# Nanobody substitutions against a Desulfobotulus DUF3303 domain-containing protein

The site on this DUF3303 domain-containing protein from Desulfobotulus posed a mixed chemical problem: a binder had to cover aromatic side chains while accommodating charged groups and the polar backbone of a strand. All structures and binding effects here were computed, not measured, and may be mistaken.

Target sequence: MQNIEIIRICAFNEASREEAVIKAREVIETCHNGGEGVAIWTSTDQSTDMLILLKRKGDIPIKSYSMEGLQIADYFSRFGWISHSLWQDIAPMEEKTSG

Starting nanobody: QVQLQESGGGVVGPGGSLRLACAFSGRSLNLNVVAWFRQTPGEERDFVAAINLNSGVTSYGDFVEGRFTITRDNAKNTVNLQMNFLKPEDTADYYCAAHEYKYSDKPPPYWGQGTQVTVSS

Computed backbone of the complex, before any changes:
């Protein structure tokens, strides 16, 4: 079972997104784990939008934001409007063999 | 729903000061960021300043260059923009906008109605 946090940034303007991308790369490169489990995505059709995705380790659904996620969301609120959400993939149903 | 009301606009001479206020109200105030934008006729809105209501983190548009200060008063549900050393190019309609800390595909901010600032010689 895989869990992620998504931090969506709708930047105040294009310049703010440019700054946010630069800063996100710097933060990832200087974090413990060398940025492992973190991804940065920019929107191709909305020049102000980007995502920071954080993988969360664990077999049970997460119910709260991580400290890292809260710190990232707080820091990046200087660049735009923040949406912070928790997601779990839906594991495929196991096939039951009659047998 | 969240409602926003700007106040404090007016007419001042160059080098003058104004203090804008954004009062927000609503049953469930889950607001995270409040920002000021400005717009002149025929132009796109310019980002002026933003503040995170929970952490107090602030940011400013490049043209502000230290002349404006955004502050919060969480007890009164207001955000203020102190504008000093005003120039004619600061003449615009000033809007506050606020956003709730929730997920969506493109979170729409709530917008106020605007308050006019005119800097005239």
């Amino acid at each position: 079972m895989q869990n992620i946090e998504i931090i969506r940034i709708c930047a105040f303007n294009e310049a703010s997104r440019e700054e946010a991308v630069i800063k996100a790369r710097e933060v990832i490169e200087t974090c413990h784990n060398g940025g492992e489990g973190v991804a940065i995505w920019t929107s191709t059709d909305q020049s102000t939008d980007m995502l920071i995705l954080l993988k969360r380790k664990g077999d049970i659904p997460i119910k709260s934001y991580s400290m890292e996620g809260l710190q990232i969301a707080d820091y990046f609120s200087r660049f735009g409007w923040i949406s912070h959400s928790l997601w779990q993939d839906i594991a495929p149903m196991e096939e039951k063999t009659s047998g | 729903q969240v409602q926003l009301q700007e106040s404090g606009g007016g007419v001042v001479g160059p080098g003058g000061s104004l203090r804008l206020a954004c009062a927000f109200s609503g049953r469930s105030l889950n607001l995270n960021v409040v920002a000021w934008f400005r717009q002149t006729p025929g132009e796109e809105r310019d980002f002026v300043a933003a503040i995170n209501l929970n952490s107090g983190v602030t940011s400013y548009g490049d043209f502000v260059e230290g002349r404006f200060t955004i502050t919060r008063d969480n007890a009164k549900n207001t955000v203020n923009l102190q504008m000093n050393f005003l120039k004619p190019e600061d003449t615009a309609d000033y809007y506050c906008a606020a956003h709730e800390y929730k997920y969506s595909d493109k979170p729409p901010p709530y917008w106020g109605q605007g308050t006019q600032v005119t800097v005239s010689s």

Numbering is sequential along each chain, not an antibody scheme. All substitutions were in the binder, and each candidate was built on and compared with the baseline, the best design so far.

## N32L and H99N

N32 (CDR1) grazed target I82, while H99 (CDR3) packed against target W81 and I82 and hydrogen-bonded to the I82 backbone. The predicted outcome was a gain of affinity, and both substitutions entered the baseline. L32 packed against I82, and the smaller N99 kept the W81 contact and backbone bond. Better nonpolar cover of I82 may have helped, although neither substitution was isolated.

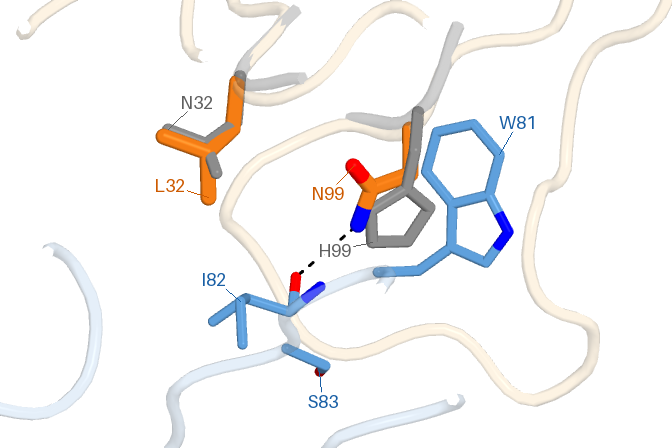
H99N and N32L near target W81, I82 and S83, with old side chains gray, new ones orange and target residues blue. Each close-up shows one of several predicted models, with close polar atoms joined by dashes; the text goes by what most predictions agree on, which may be fewer bonds.

## L32I and K102Y

L32 rested on target I82, and K102 (CDR3) brushed target S83 and H84. The pair rendered the binder neither more nor less potent in the prediction, so the baseline stood. I32 had no stable contact, whereas Y102 lay against target Y65, L70 and H84. Loss and gain may have cancelled.

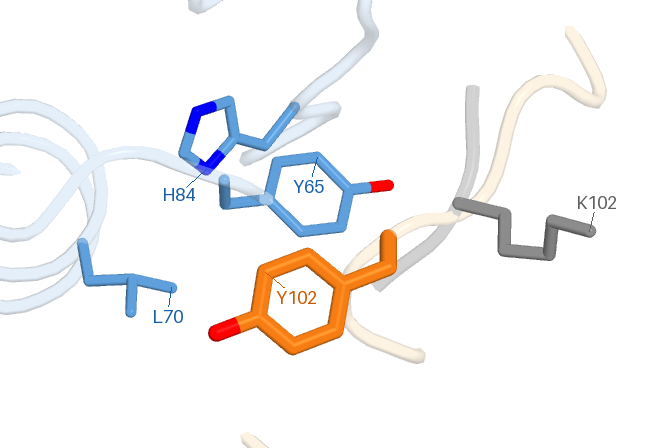
K102Y beside target Y65, L70 and H84.

## N99F and P107W

N99 touched target W81 and bonded to the I82 backbone, while P107 (CDR3) lay against target R8. This variant was predicted to bind less tightly and was discarded. F99 packed on target W81 and I82, and W107 on R8, C10 and S83. The added packing perhaps failed to repay the backbone hydrogen bond, which a phenylalanine side chain cannot form.

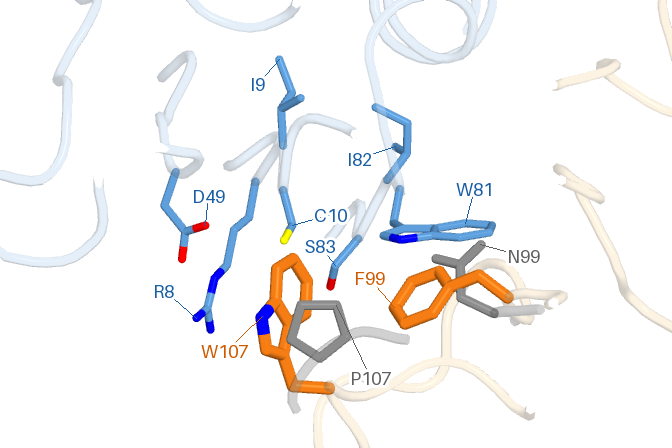
P107W and N99F with target R8, C10, W81, I82 and S83.

## V33T and Y103E

V33 (CDR1) contacted target F12, S77 and W81, and Y103 (CDR3) contacted target S85. According to the model, the pair probably enhanced recognition, and it was carried forward. T33, similar in shape to valine but more polar, retained only W81, and E103 had no persistent partner. The contacts did not explain the gain.

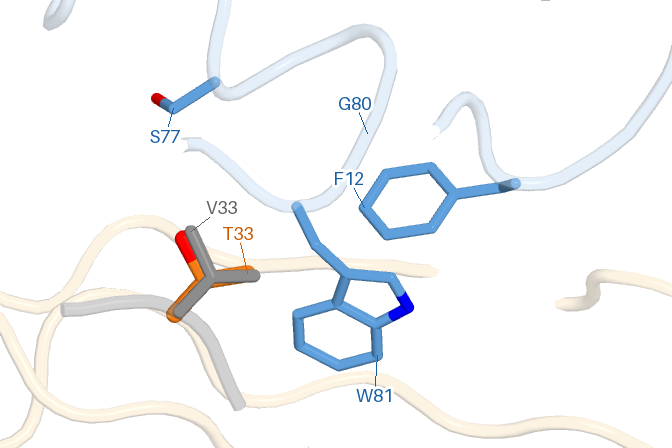
V33T among target F12, S77, G80 and W81.

## L32K and N99T

In the new baseline, L32 only grazed target I82, and N99 packed against target W81. A large loss of affinity was predicted, and neither substitution was kept. K32 skimmed target S77 and I82, while T99 still met W81. An unpaired charge near I82, or a branched residue beside the strand, may have been costly.

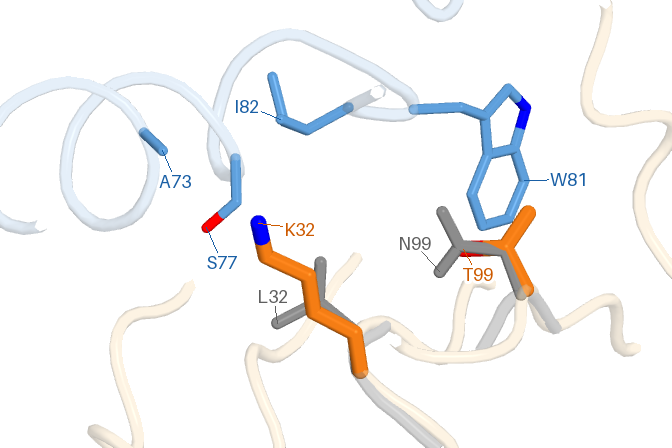
N99T and L32K near target A73, S77, W81 and I82.

## N99F and K102W

N99 lay on target W81, and K102 lightly touched target Y65. The substitutions made the binder far less potent in the prediction and were dropped. No reliable pose emerged. Both candidates containing F99 had fared poorly, suggesting that it was unsuitable, though W102 could have contributed.

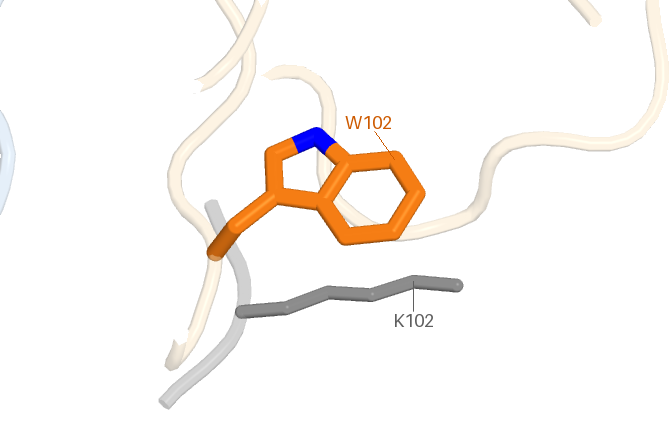
K102W, with the variant laid onto the earlier design's pose and no target residue close enough to draw.

## Y101F and P109A

In CDR3, Y101 grazed target L70, and P109 packed against target W81. The variant was expected to bind less tightly, leaving the baseline unchanged. Neither new residue held a steady contact, although binder P107 now reached W81. Removing the tyrosine hydroxyl or shrinking residue 109 could each have contributed.

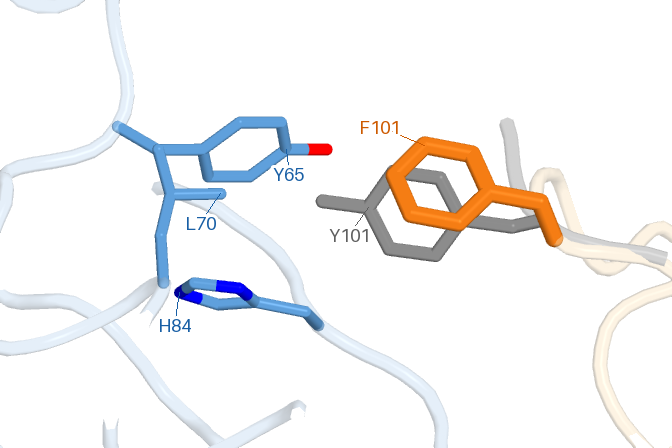
Y101F near target Y65, L70 and H84.

## A50L and S55D

In CDR2, A50 sat against target F12, and S55 hydrogen-bonded to target D74. The model indicated that the pair probably impaired recognition severely, and it was rejected. The complex could not be placed with confidence. Leucine may have crowded F12, and aspartate would be expected to repel D74.

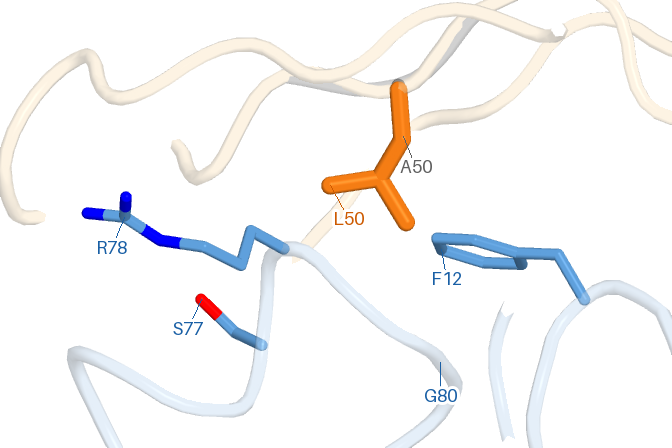
A50L laid onto the earlier design's pose, near target F12, S77, R78 and G80.

## A50P and K102S

A50 contacted target F12, while K102 brushed target Y65. Essentially no change in affinity was predicted, and the baseline was retained. P50 packed on target F12 and R78, and S102 hydrogen-bonded to target Y65 and the H84 backbone. Compact proline apparently fitted, but the extra contacts brought no net benefit.

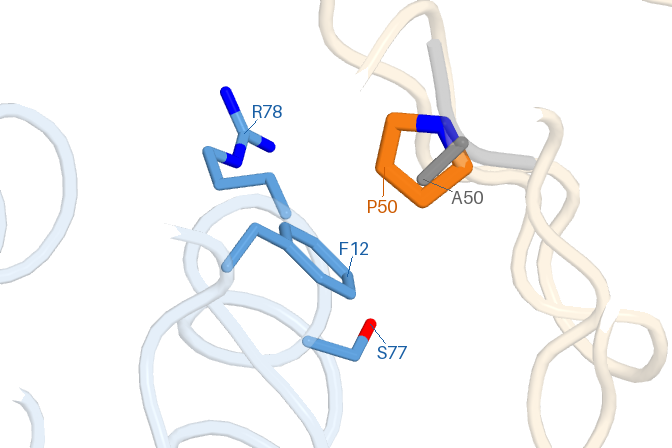
A50P with target F12, S77 and R78.

## A98G and N99D

A98 (CDR3) made glancing contact with target W81, against which N99 packed. These substitutions rendered the binder much less potent in the model and were not adopted. Both contacts persisted, and binder Y101 even gained a hydrogen bond to target H84. Aspartate may have placed a charge, without asparagine's hydrogen-bond donor, beside W81, while glycine may have loosened the loop.

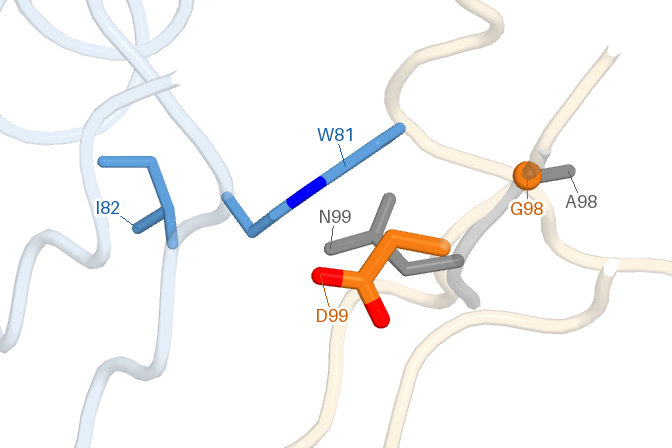
N99D and A98G beside target W81 and I82.

## S59W and K102F

S59 (CDR2) packed against target R78 and hydrogen-bonded to its backbone, and K102 skimmed target Y65. The variant was predicted to bind far less tightly and was set aside. It yielded no trustworthy pose. Since the similar Y102 had been tolerated, replacing the small serine with tryptophan was the likelier cause.

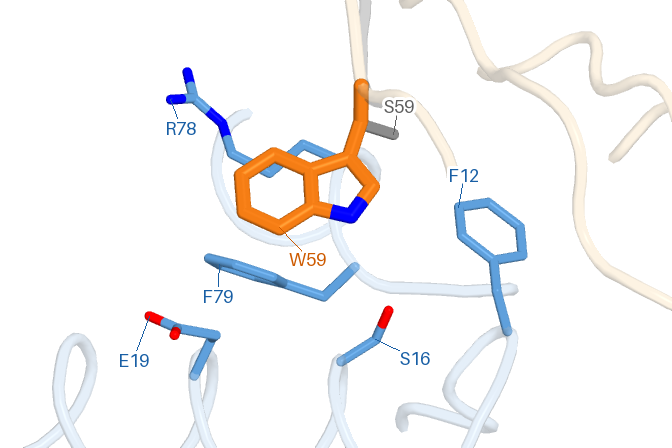
S59W near target F12, E19, R78 and F79.

## L32E and S55R

L32 grazed target I82, and S55 bonded to target D74. In the model, this pair probably impaired recognition, so the baseline remained. E32 packed on target S77, and R55 formed a salt bridge with D74. However, binder N52 lost its hydrogen bond to D74, so the bridge may merely have displaced an existing interaction. As with K32, charge at position 32 may also have hurt.

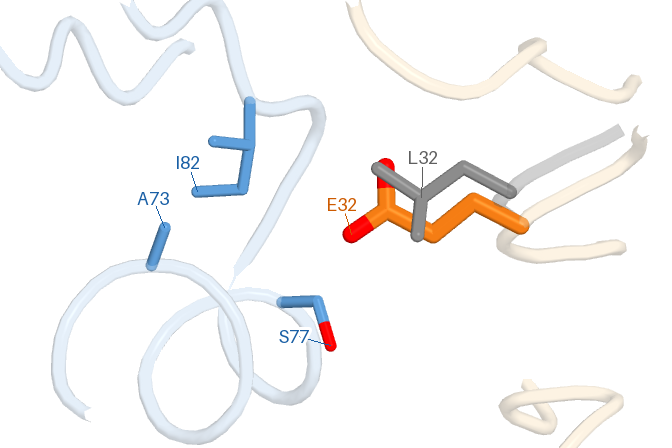
L32E near target A73, S77 and I82.

## A50L and S59M

A50 packed against target F12, and S59 against target R78, to whose backbone it also bonded. The predicted outcome was a large loss of affinity, and the candidate was discarded. No dependable pose was found. Both residues had grown, again suggesting limited room around F12 and R78, and methionine lacked serine's hydroxyl.

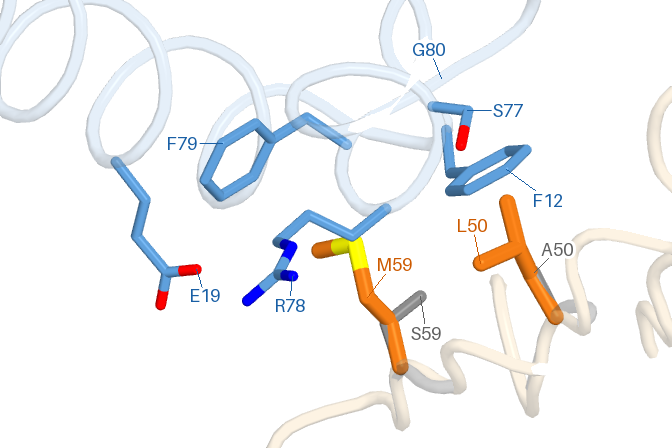
S59M and A50L laid onto the earlier design's pose, near target F12, E19, S77, R78 and F79.

## P108L and P109V

In CDR3, P108 had no lasting target contact, while P109 rested on target W81. The pair made the binder more potent in the prediction and joined the baseline. L108 stayed off the target, and V109 maintained the W81 packing. Binder L32 gained contact with target S77, and Y101 gained packing on target A73 and a hydrogen bond to H84. Replacing the rigid prolines may have let the loop settle better.

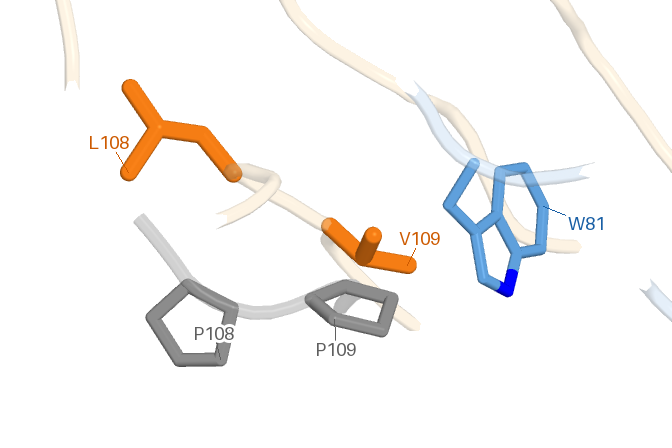
P109V and P108L with target W81.

## S104A and P107G

S104 (CDR3) formed a backbone-to-backbone hydrogen bond with target H84, and P107 packed against target C10, W81, I82 and S83. This variant was expected to bind less tightly and was not kept. A104 lost steady contact, and G107 only brushed I82 and S83. Because alanine retains the same backbone groups, the lost bond suggested a shifted loop, possibly through removal of the proline ring.

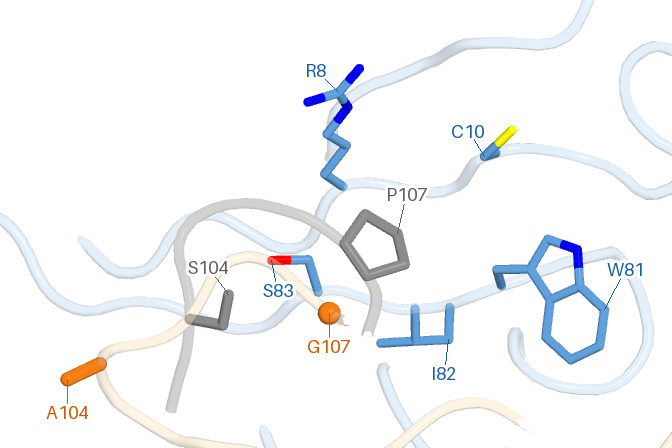
P107G and S104A near target R8, C10, W81, I82 and S83.

## A97I and Y101F

A97 (CDR3) lay against target W81, while Y101 packed on target L70, A73 and H84 and hydrogen-bonded to H84. The model suggested severely impaired recognition, and the baseline stood. No credible pose was obtained. Isoleucine may have crowded W81, and phenylalanine lacked the hydroxyl for bonding to H84.

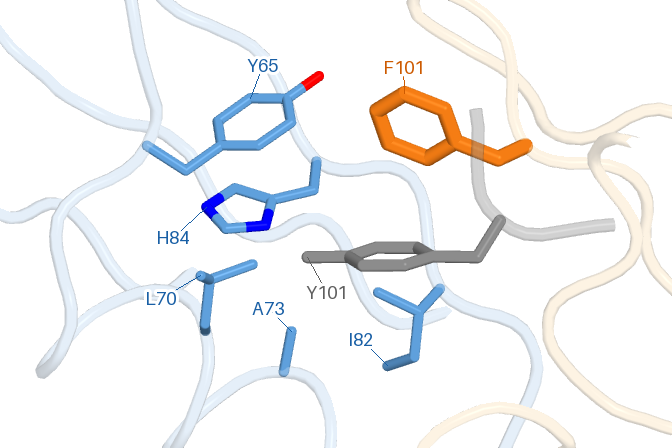
Y101F among target Y65, L70, A73, I82 and H84.

## What the predictions favored

The best design was the P108L and P109V candidate, which also carried N32L, V33T, H99N and Y103E. It had a confidently modelled interface and was predicted to bind far better than the starting nanobody.

Final sequence: QVQLQESGGGVVGPGGSLRLACAFSGRSLNLLTVAWFRQTPGEERDFVAAINLNSGVTSYGDFVEGRFTITRDNAKNTVNLQMNFLKPEDTADYYCAANEYKESDKPLVYWGQGTQVTVSS

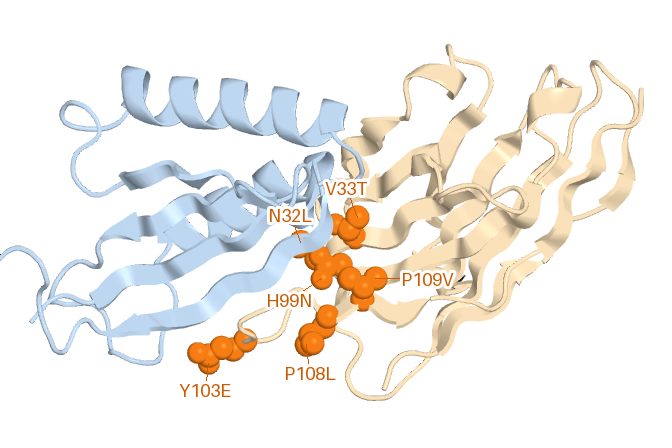
The final complex, with the target pale blue, the binder pale orange and side chains differing from the start as orange spheres.

Because substitutions came in pairs, preferences at single positions remained inferences. The predictions favored enclosing target W81 with compact binder residues (T33, A35, A97, N99, P107 and V109) alongside framework F37, and covering target F12 with F37, F47 and a small residue at 50. Nonpolar L32 suited target I82. Neutral hydrogen-bonding groups completed the interface: binder N52 to target D74 and S77, S59 to the R78 backbone, N99 to the I82 backbone, and Y101 and the S104 backbone to H84.

The predictions disfavored bulk at binder positions 50, 59 and 97, charge at 32, replacement of N99 by phenylalanine, threonine or aspartate, and loss of the Y101 hydroxyl or P107 ring. Added contacts alone, even a salt bridge, did not ensure better predicted binding.